The target is the cytochrome c oxidase copper chaperone from leotiomyceta, possibly a single domain of it: MRSTAPAAPAPIQAVASPNADTTSKPKPCCVCKDEKSVRDECMLMSKAANPEEDCQTTIQQYRACMETFGFKV

The starting binder is a nanobody, numbered sequentially along its chain: QVQLVESGGGLVQAGGSLRLSCAASGYTDSIAIMGWFRQAPGKEREGVAAMYTDDGKTLYADSVKGRFTISRDKGKNTVYLQMDSLKPEDTATYYCAAFDDDSGDYKPPHWGQGTQVTVSS

Here is the predicted structure of the unmutated complex.
């Protein structure tokens, strides 16, 4: 019997937010850009009938990154 | 509240060129990606080219790389698709699409009405 290995990359650890940033804070447009770009490329260029299913890994990676900044996606 | 107006489609012989235009109007501040999709009869709609509005990064389908170029007139919220070295398999209805920033909740894209491109051999 072959075990399914949990080969997922290390999850995003909680990132300490800078507490001294009183005039500028991250906006949803401006964080996790690499993760968003990978998700977008998969979704935009997928040939599958259901791109969301085809691109699920990239969607979860972007969502996890955004959650470390307190954004739901 | 966002309207997309496409133009530039038509009939062209193989090896020829066409340039599609898509002008966005209305409340466009939230648009994060503009792009082009195509659908031939009996096939799924597929992405052709896209451009991020903030930094101009582009994406292309492998089937069009080196032949199609997406560009933008920054002052007018208009994107273009320059299509060179056209092949009969490029025949399709081409749709402009605009995607809002979905860093919050998912939103469906805004679609144009489509313009027909027919490439004869």
């Amino acid at each position: 019997m072959r075990s399914t290995a949990p080969a997922a990359p290390a999850p995003i650890q909680a990132v300490a937010s800078p507490n001294a940033d009183t005039t500028s804070k991250p906006k949803p447009c401006c964080v996790c850009k690499d993760e968003k770009s990978v998700r977008d490329e998969c979704m935009l260029m997928s040939k599958a009938a259901n791109p969301e299913e085809d691109c699920q890994t990239t969607i979860q990676q972007y969502r996890a990154c955004m959650e470390t900044f307190g954004f739901k996606v | 509240q966002v309207q997309l107006v496409e133009s530039g489609g038509g009939l062209v012989q193989a090896g020829g060129s066409l340039r599609l235009s898509c002008a966005a109007s209305g409340y466009t501040d939230s648009i994060a990606i503009m792009g082009w999709f195509r659908q031939a009869p009996g096939k799924e709609r597929e992405g052709v080219a896209a451009m991020y509005t903030d930094d101009g990064k582009t994406l292309y389908a492998d089937s069009v790389k080196g032949r199609f170029t997406i560009s933008r007139d920054k002052g007018k919220n208009t994107v273009y698709l320059q299509m060179d070295s056209l092949k009969p398999e490029d025949t399709a209805t081409y749709y402009c699409a605009a995607f809002d920033d979905d860093s919050g909740d998912y939103k469906p894209p805004h679609w144009g009405q489509g313009t027909q491109v027919t490439v004869s051999s």

All structures and outcomes here are computed predictions, and none was measured.

The first step, D101E/S103N in CDR3, improved predicted binding relative to the starting design. The binder's Asp101 had made no lasting contact, whereas the longer Glu just reached the target's Cys29. Asn103 rested against the target's Pro28, as Ser had. The pose also shifted, bringing the binder's Ala50 against the target's Leu44 and its Tyr106 against the target's Glu52. The gain may have come from this reseating, and the pair was carried forward.

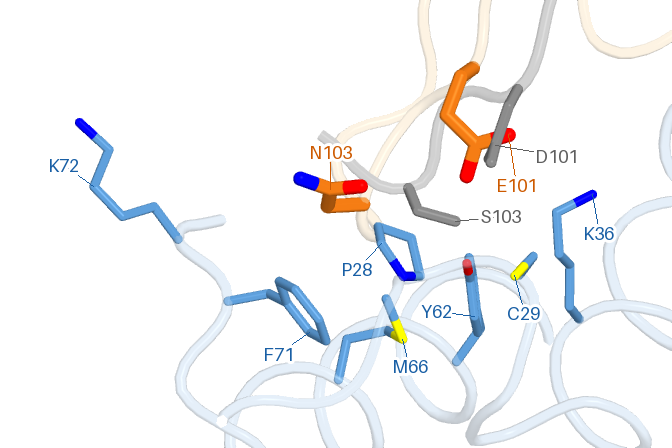
D101E/S103N near the target's Pro28, Cys29 and Lys36, with old side chains gray, new ones orange and target residues blue. Throughout, dashed lines are the polar contacts of just the one model drawn; the description keeps to bonds found in a majority of the models.

Y52K/N103F was predicted to weaken binding greatly. The binder's Tyr52, in CDR2, had both leaned on and hydrogen-bonded to Asp40 in a target helix. Lys could in principle pair with that acid, but it lacks the rigid ring, while Phe put a bulky group beside the target's Pro28. The variant could not be placed reliably, so its contacts were unknown.

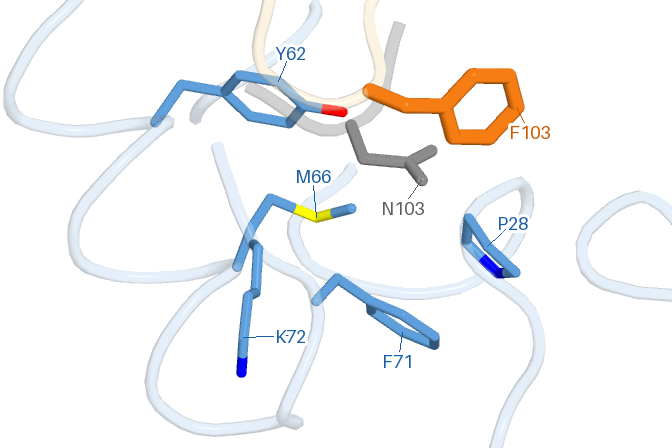
N103F beside the target's Pro28, Tyr62 and Phe71.

Modeling suggested that, with E101D/D102E/Y106Q, the binder lost affinity. In CDR3, Asp102 had formed a salt bridge with the target's Arg39, and Tyr106 had lain against the target's Met43 and Glu52. Exchanging Asp and Glu preserves charge but changes reach, and Gln offers less nonpolar surface than Tyr. Either could have mattered, though no dependable pose emerged.

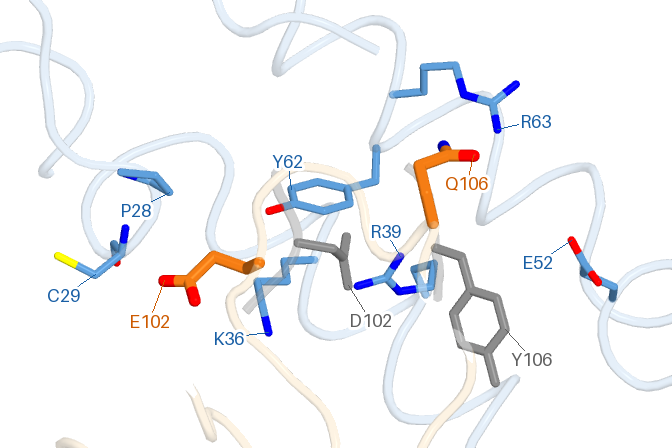
D102E/Y106Q overlaid on the earlier pose, near the target's Lys36, Arg39 and Glu52.

Versus the best design so far, the D102W/G104S variant was predicted to be the weaker binder. Trp removed the charge that had paired with the target's Arg39. Ser added a side chain where the binder's Gly104 had only grazed the target's Tyr62, Arg63 and Val73. The lost salt bridge was a plausible cause, but the binding mode was unresolved.

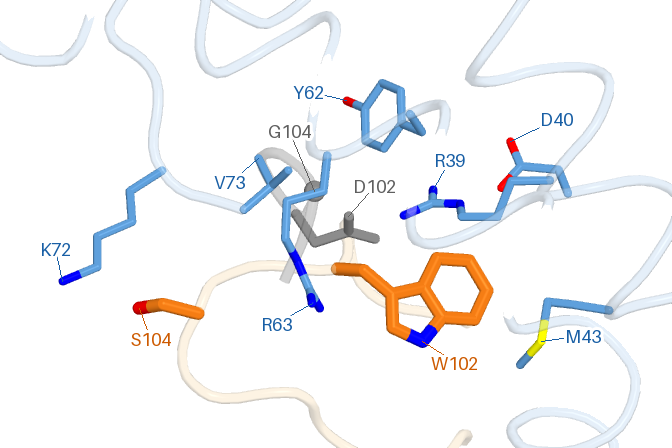
D102W/G104S near the target's Arg39, Tyr62 and Arg63.

The thing to know about G104H/Y106D is that it weakened the modeled interaction. His placed a ring at the binder's glycine, and Asp replaced the aromatic contact with the target's Met43 and Glu52 by a short, charged group. That acid may have been unwelcome near Glu52, although the placement was too uncertain to tell.

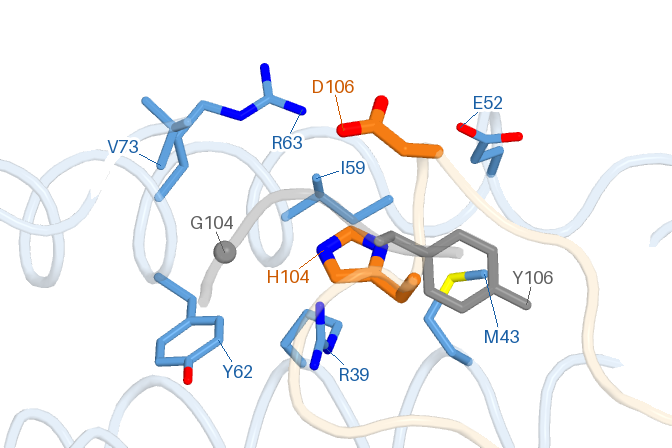
G104H/Y106D overlaid on the earlier pose, near the target's Met43, Glu52 and Tyr62.

I'd call N103K/Y106H a loser for predicted binding. Lys brought a long, positive side chain to the binder's contact with the target's Pro28, and His offered the target's Met43 a smaller, more polar ring than Tyr. With no trustworthy pose, the two effects could not be separated.

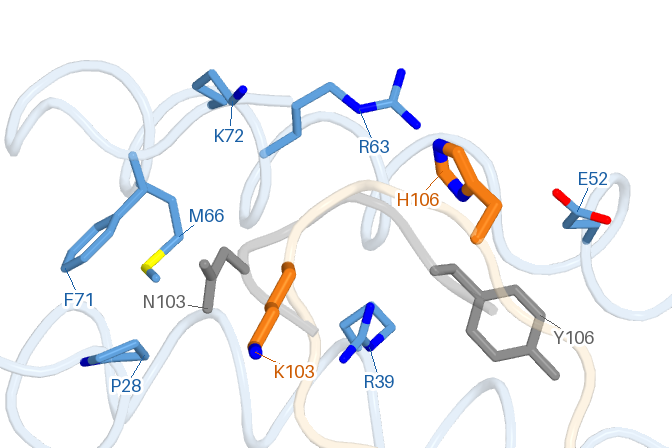
N103K/Y106H overlaid on the earlier pose, near the target's Pro28, Arg39 and Glu52.

For Y52L/N103S, predicted binding fell far below that of the best design so far, and the complex was poorly defined. Ser103 merely restored the binder's original residue, which had also touched the target's Pro28. Suspicion therefore fell more on Leu52, which cannot hydrogen-bond to the target's Asp40 through its side chain. Both replacements of Tyr52 had accompanied large losses, suggesting that its ring and hydroxyl suited this spot.

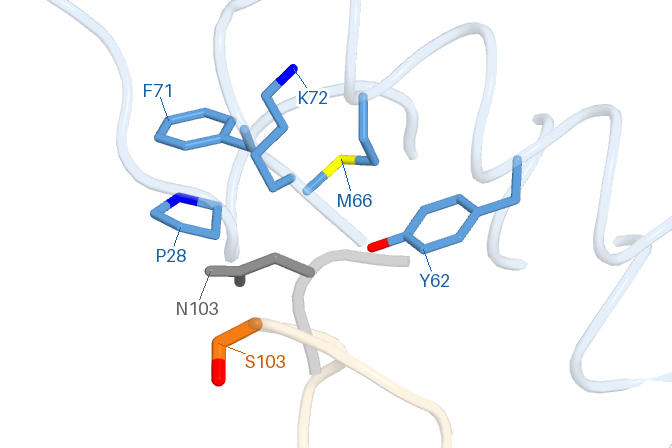
N103S beside the target's Pro28, Phe71 and Lys72.

A50G/D105E sharply weakened binding in the prediction. The binder's Ala50, in CDR2, had set its methyl group against the target's Leu44; Gly removed that group and probably loosened the backbone. Glu lengthened a CDR3 acid that had only brushed the target's Val73. No reliable pose was found, but losing nonpolar cover for Leu44 was a reasonable explanation.

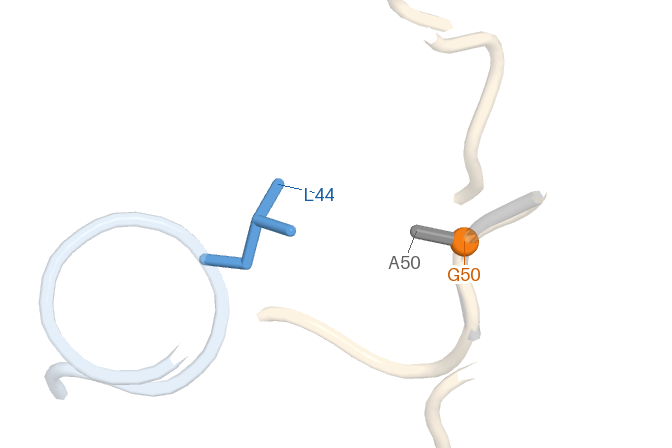
A50G overlaid on the earlier pose, beside the target's Leu44.

Modeling suggested that I33F/L59T cost the binder a great deal of affinity. Ile33, in CDR1, had lightly touched the target's Asp40, and Leu59, in CDR2, had lain along the target's Glu41. Phe may have crowded this helix, while the shorter, more polar Thr may have covered it less well. The variant had no convincing placement to test either idea.

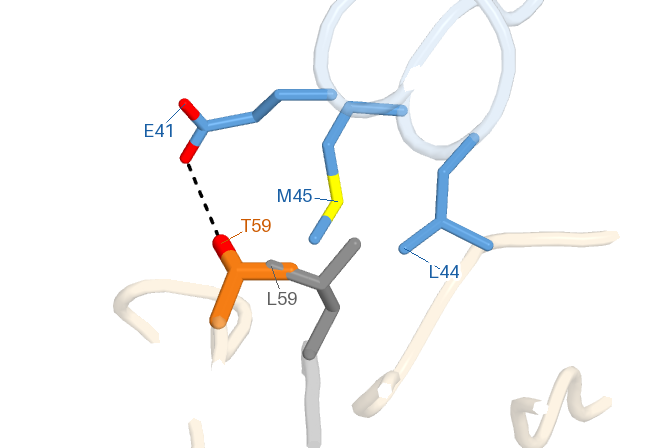
L59T near the target's Glu41, Leu44 and Met45.

Against the best design so far, F99L/G104P was probably a much weaker binder. Phe99, in the binder's CDR3, had pressed against the target's Leu44, and Leu kept the hydrophobic character but lost the broad, flat face. Pro at 104 restricted a backbone that Gly had left flexible. How the variant would sit remained unclear.

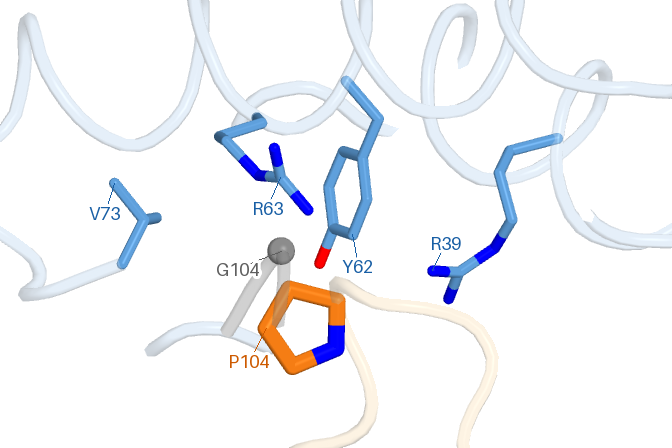
G104P overlaid on the earlier pose, near the target's Arg39, Tyr62 and Val73.

The main point about E101D/G104Y is that it weakened the predicted interaction. The binder's shortened Asp101 no longer reached the target's Cys29, and Tyr104 only skimmed the target's Arg39. Elsewhere, the binder lost the contacts of Ala50 with Leu44 and Asn103 with Pro28, along with the salt bridge from Asp102 to Arg39. The large ring seemed to add little while the surrounding fit deteriorated.

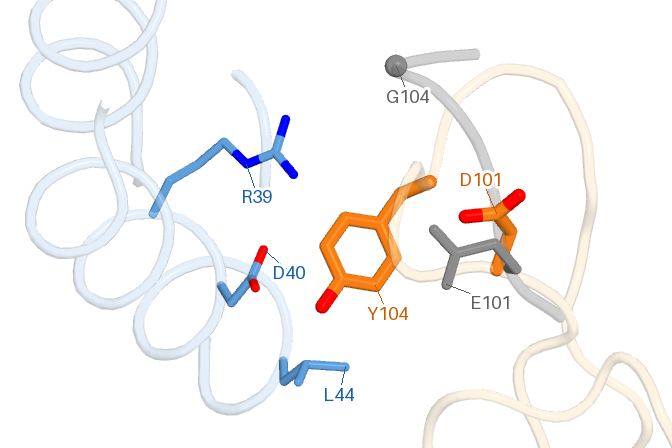
E101D/G104Y with the old binder overlaid on the new pose, near the target's Arg39, Asp40 and Leu44.

I'd call T58A/Y106L a winner for predicted binding. The binder's position 58, in CDR2, made no persistent contact before or after. Leu106 gave up Tyr's contact with the target's Glu52 and lightly met Arg39, Asp40 and Met43. The binder's Glu101 now formed salt bridges with the target's Lys36 and Arg39, despite approaching the like-charged Asp40, while Asp102 lost its bridge and Ala50 eased away from Leu44.

Unlike the polar Gln, Asp and His tried at 106, Leu may have kept a useful nonpolar surface while letting CDR3 settle differently, though T58A could also have contributed. Both substitutions were kept.

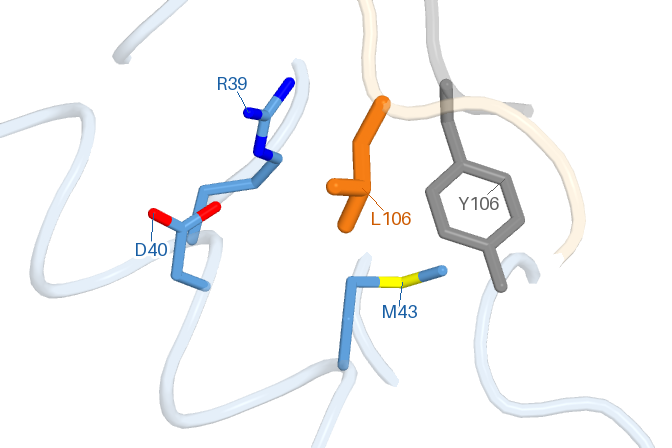
Y106L with the old binder overlaid on the new pose, near the target's Arg39, Asp40 and Met43.

With F99L/G104Y, the computed binding was much weaker than for this new best design so far. The binder's Gly104 now made a backbone hydrogen bond to the target's Arg39, and a bulky Tyr could have disturbed that close approach. Leu99 again removed the ring from the target's Leu44. The model settled on no clear arrangement.

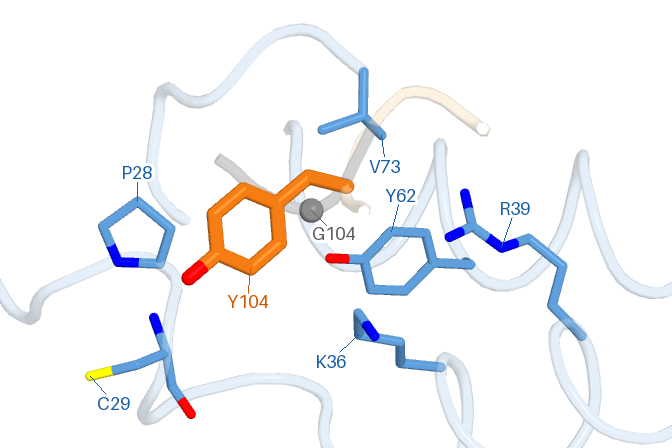
G104Y near the target's Lys36, Arg39 and Tyr62.

A50S/F99P was predicted to weaken binding severely. Ser added a hydroxyl where the binder's Ala50 lay at the edge of the target's Leu44 and Met45, and Pro took away Phe99's aromatic contact with Leu44 while constraining CDR3. Both plausibly made a poorer surround for that hydrophobic patch, although the pose was undetermined.

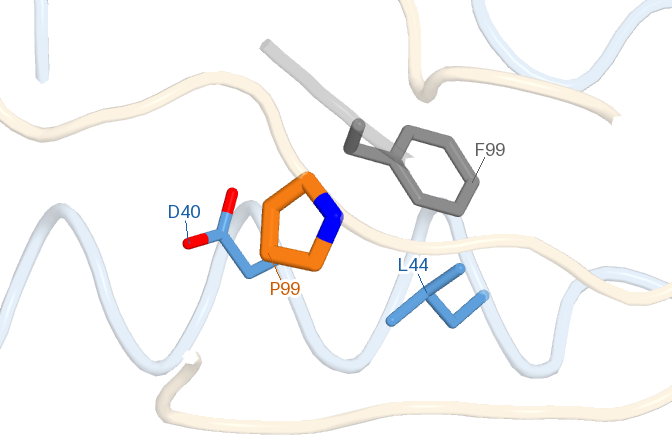
F99P beside the target's Asp40 and Leu44.

Modeling suggested a large loss of affinity upon L59G/N103R. Gly deleted the binder side chain that had covered the target's Glu41, and Arg put a long cation beside the target's Pro28. No credible complex resulted, but the outcome echoed the earlier losses involving Thr59 and Lys103.

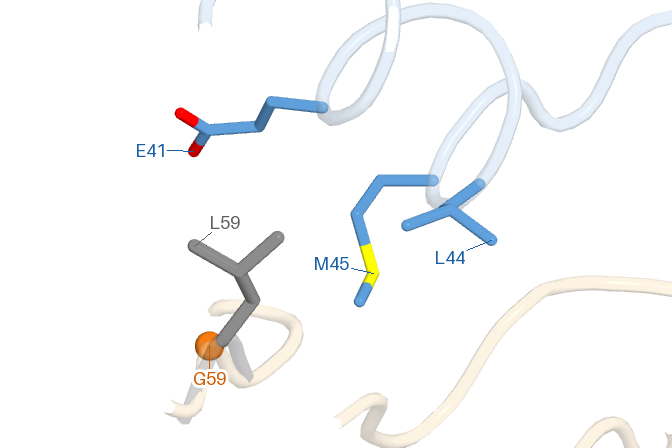
L59G overlaid on the earlier pose, near the target's Glu41, Leu44 and Met45.

Compared with the best design so far, A50L/N103T/G104I was expected to be a far weaker binder. Leu enlarged the binder's small residue near the target's Leu44 and Met45. Thr and Ile put branched side chains next to each other in CDR3, at the contacts with the target's Pro28 and Arg39. Crowding or a strained loop was conceivable, but the variant could not be positioned with confidence.

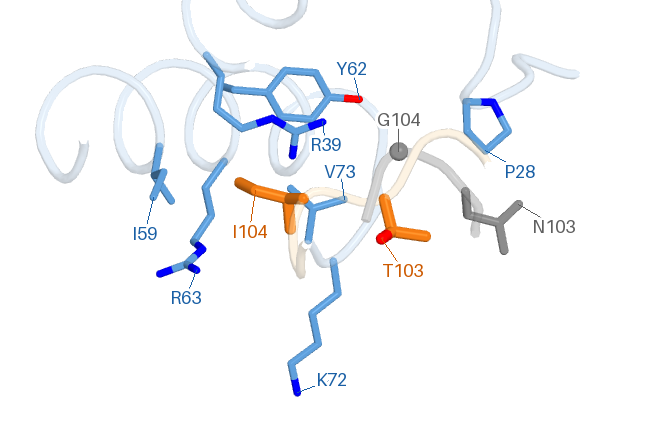
N103T/G104I overlaid on the earlier pose, near the target's Pro28, Arg39 and Tyr62.

What stood out about I33V/F99Y was that it greatly weakened the modeled interaction. The binder's Ile33 had been resting on the target's Asp40 and Leu44, and Phe99 on Leu44 too. Val removed just a carbon and Tyr added just a hydroxyl, yet no well-defined pose remained. The fit around Leu44 may have been sensitive to small changes in shape or polarity.

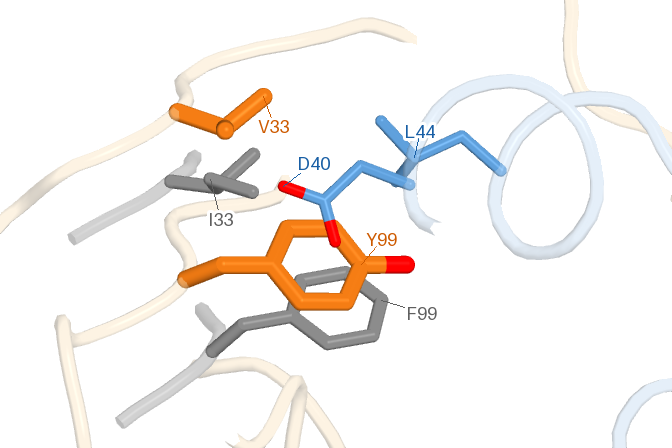
I33V/F99Y beside the target's Asp40 and Leu44.

I'd count K57Y/G104V as a loss for predicted binding. The binder's Lys57, in CDR2, had hydrogen-bonded to the target's Ser37, whereas Tyr found no steady partner. Val104 leaned on the target's Asp40 and Met43 in place of Gly's backbone bond to Arg39. The pose shifted, and the binder's Glu101 left the target's Lys36, Arg39 and Asp40. The added packing apparently did not repay the lost hydrogen bonds and salt bridges.

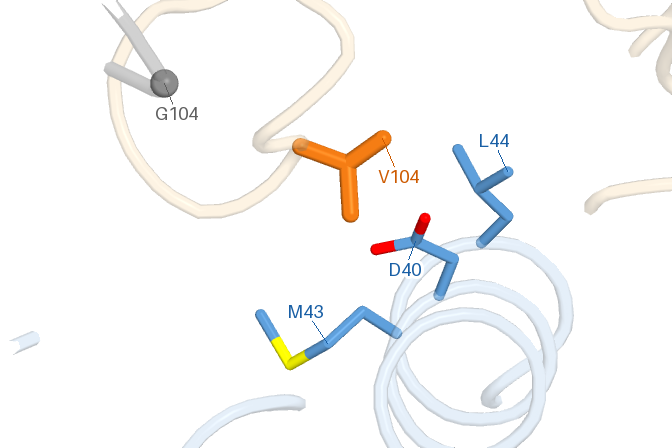
G104V with the old binder overlaid on the new pose, near the target's Asp40, Met43 and Leu44.

For S30G/I33L/D105N, predicted binding improved greatly over the best design so far. The binder's position 30, in CDR1, stayed out of steady contact, and Leu33 only grazed the target's Leu44, where Ile had sat against both Asp40 and Leu44. Asn105 hydrogen-bonded to the target's Arg39, where Asp had merely brushed Val73. As the pose shifted, the binder's Asp55 gained a salt bridge with the target's Lys33, and its Tyr52 and Lys57 settled against Ser37.

In exchange, the binder lost Lys57's hydrogen bond to Ser37, Glu101's bridge to Arg39 and the contact of framework Glu44 with the target's Ala49. The new seating may have been a better fit overall, but no single substitution could be credited. All three were kept.

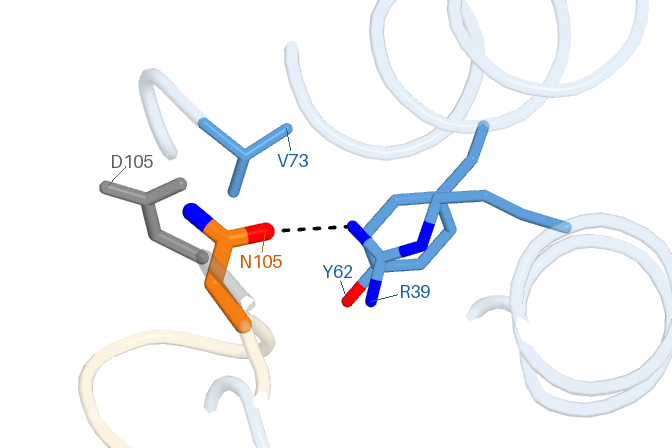
D105N near the target's Arg39, Tyr62 and Val73.

The best design overall carried S30G/I33L/T58A/D101E/S103N/D105N/Y106L, had a confidently modeled interface, and was predicted to bind far better than the start: QVQLVESGGGLVQAGGSLRLSCAASGYTDGIALMGWFRQAPGKEREGVAAMYTDDGKALYADSVKGRFTISRDKGKNTVYLQMDSLKPEDTATYYCAAFDEDNGNLKPPHWGQGTQVTVSS

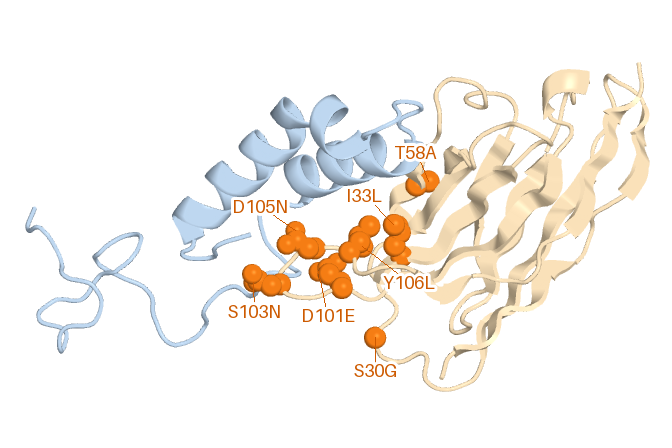
The whole final complex, with the target pale blue, the binder pale orange and side chains that differ from the start as orange spheres.

The predictions favored a binder that covers the target's helical surface from Lys33 to Met45, with a nonpolar center and polar partners around it. Because substitutions always came in groups, the preferences at single positions are inferences. At the center, the target's Leu44 was met by the binder's Phe37, Phe99 and Leu106, and by a backbone hydrogen bond from Gly47. Alongside, the binder's Tyr52 supplied a ring and a hydrogen bond for Asp40, Leu59 covered Ser37, Asp40 and Glu41, and Lys57 lay against Ser37. The framework added Tyr60's backbone bond to Glu41 and Ala61's contact with Met45.

Around this center, the models favored acids facing the target's lysines: Asp54 and Asp55 for Lys33, Glu101 for Lys36, and Glu46 for Lys47. In CDR3 they favored compact, neutral residues, with the Gly104 backbone and Asn105 hydrogen-bonding to the target's Arg39, and Asn103 to the backbone of its Lys72. On the binder, they argued against replacing Tyr52 or Phe99, shortening Leu59 or Glu101, and changing Ala50 to a smaller, larger or polar residue. They also disfavored any side chain tried at 104, bulky or positive residues at 103, and small polar or acidic replacements at 106.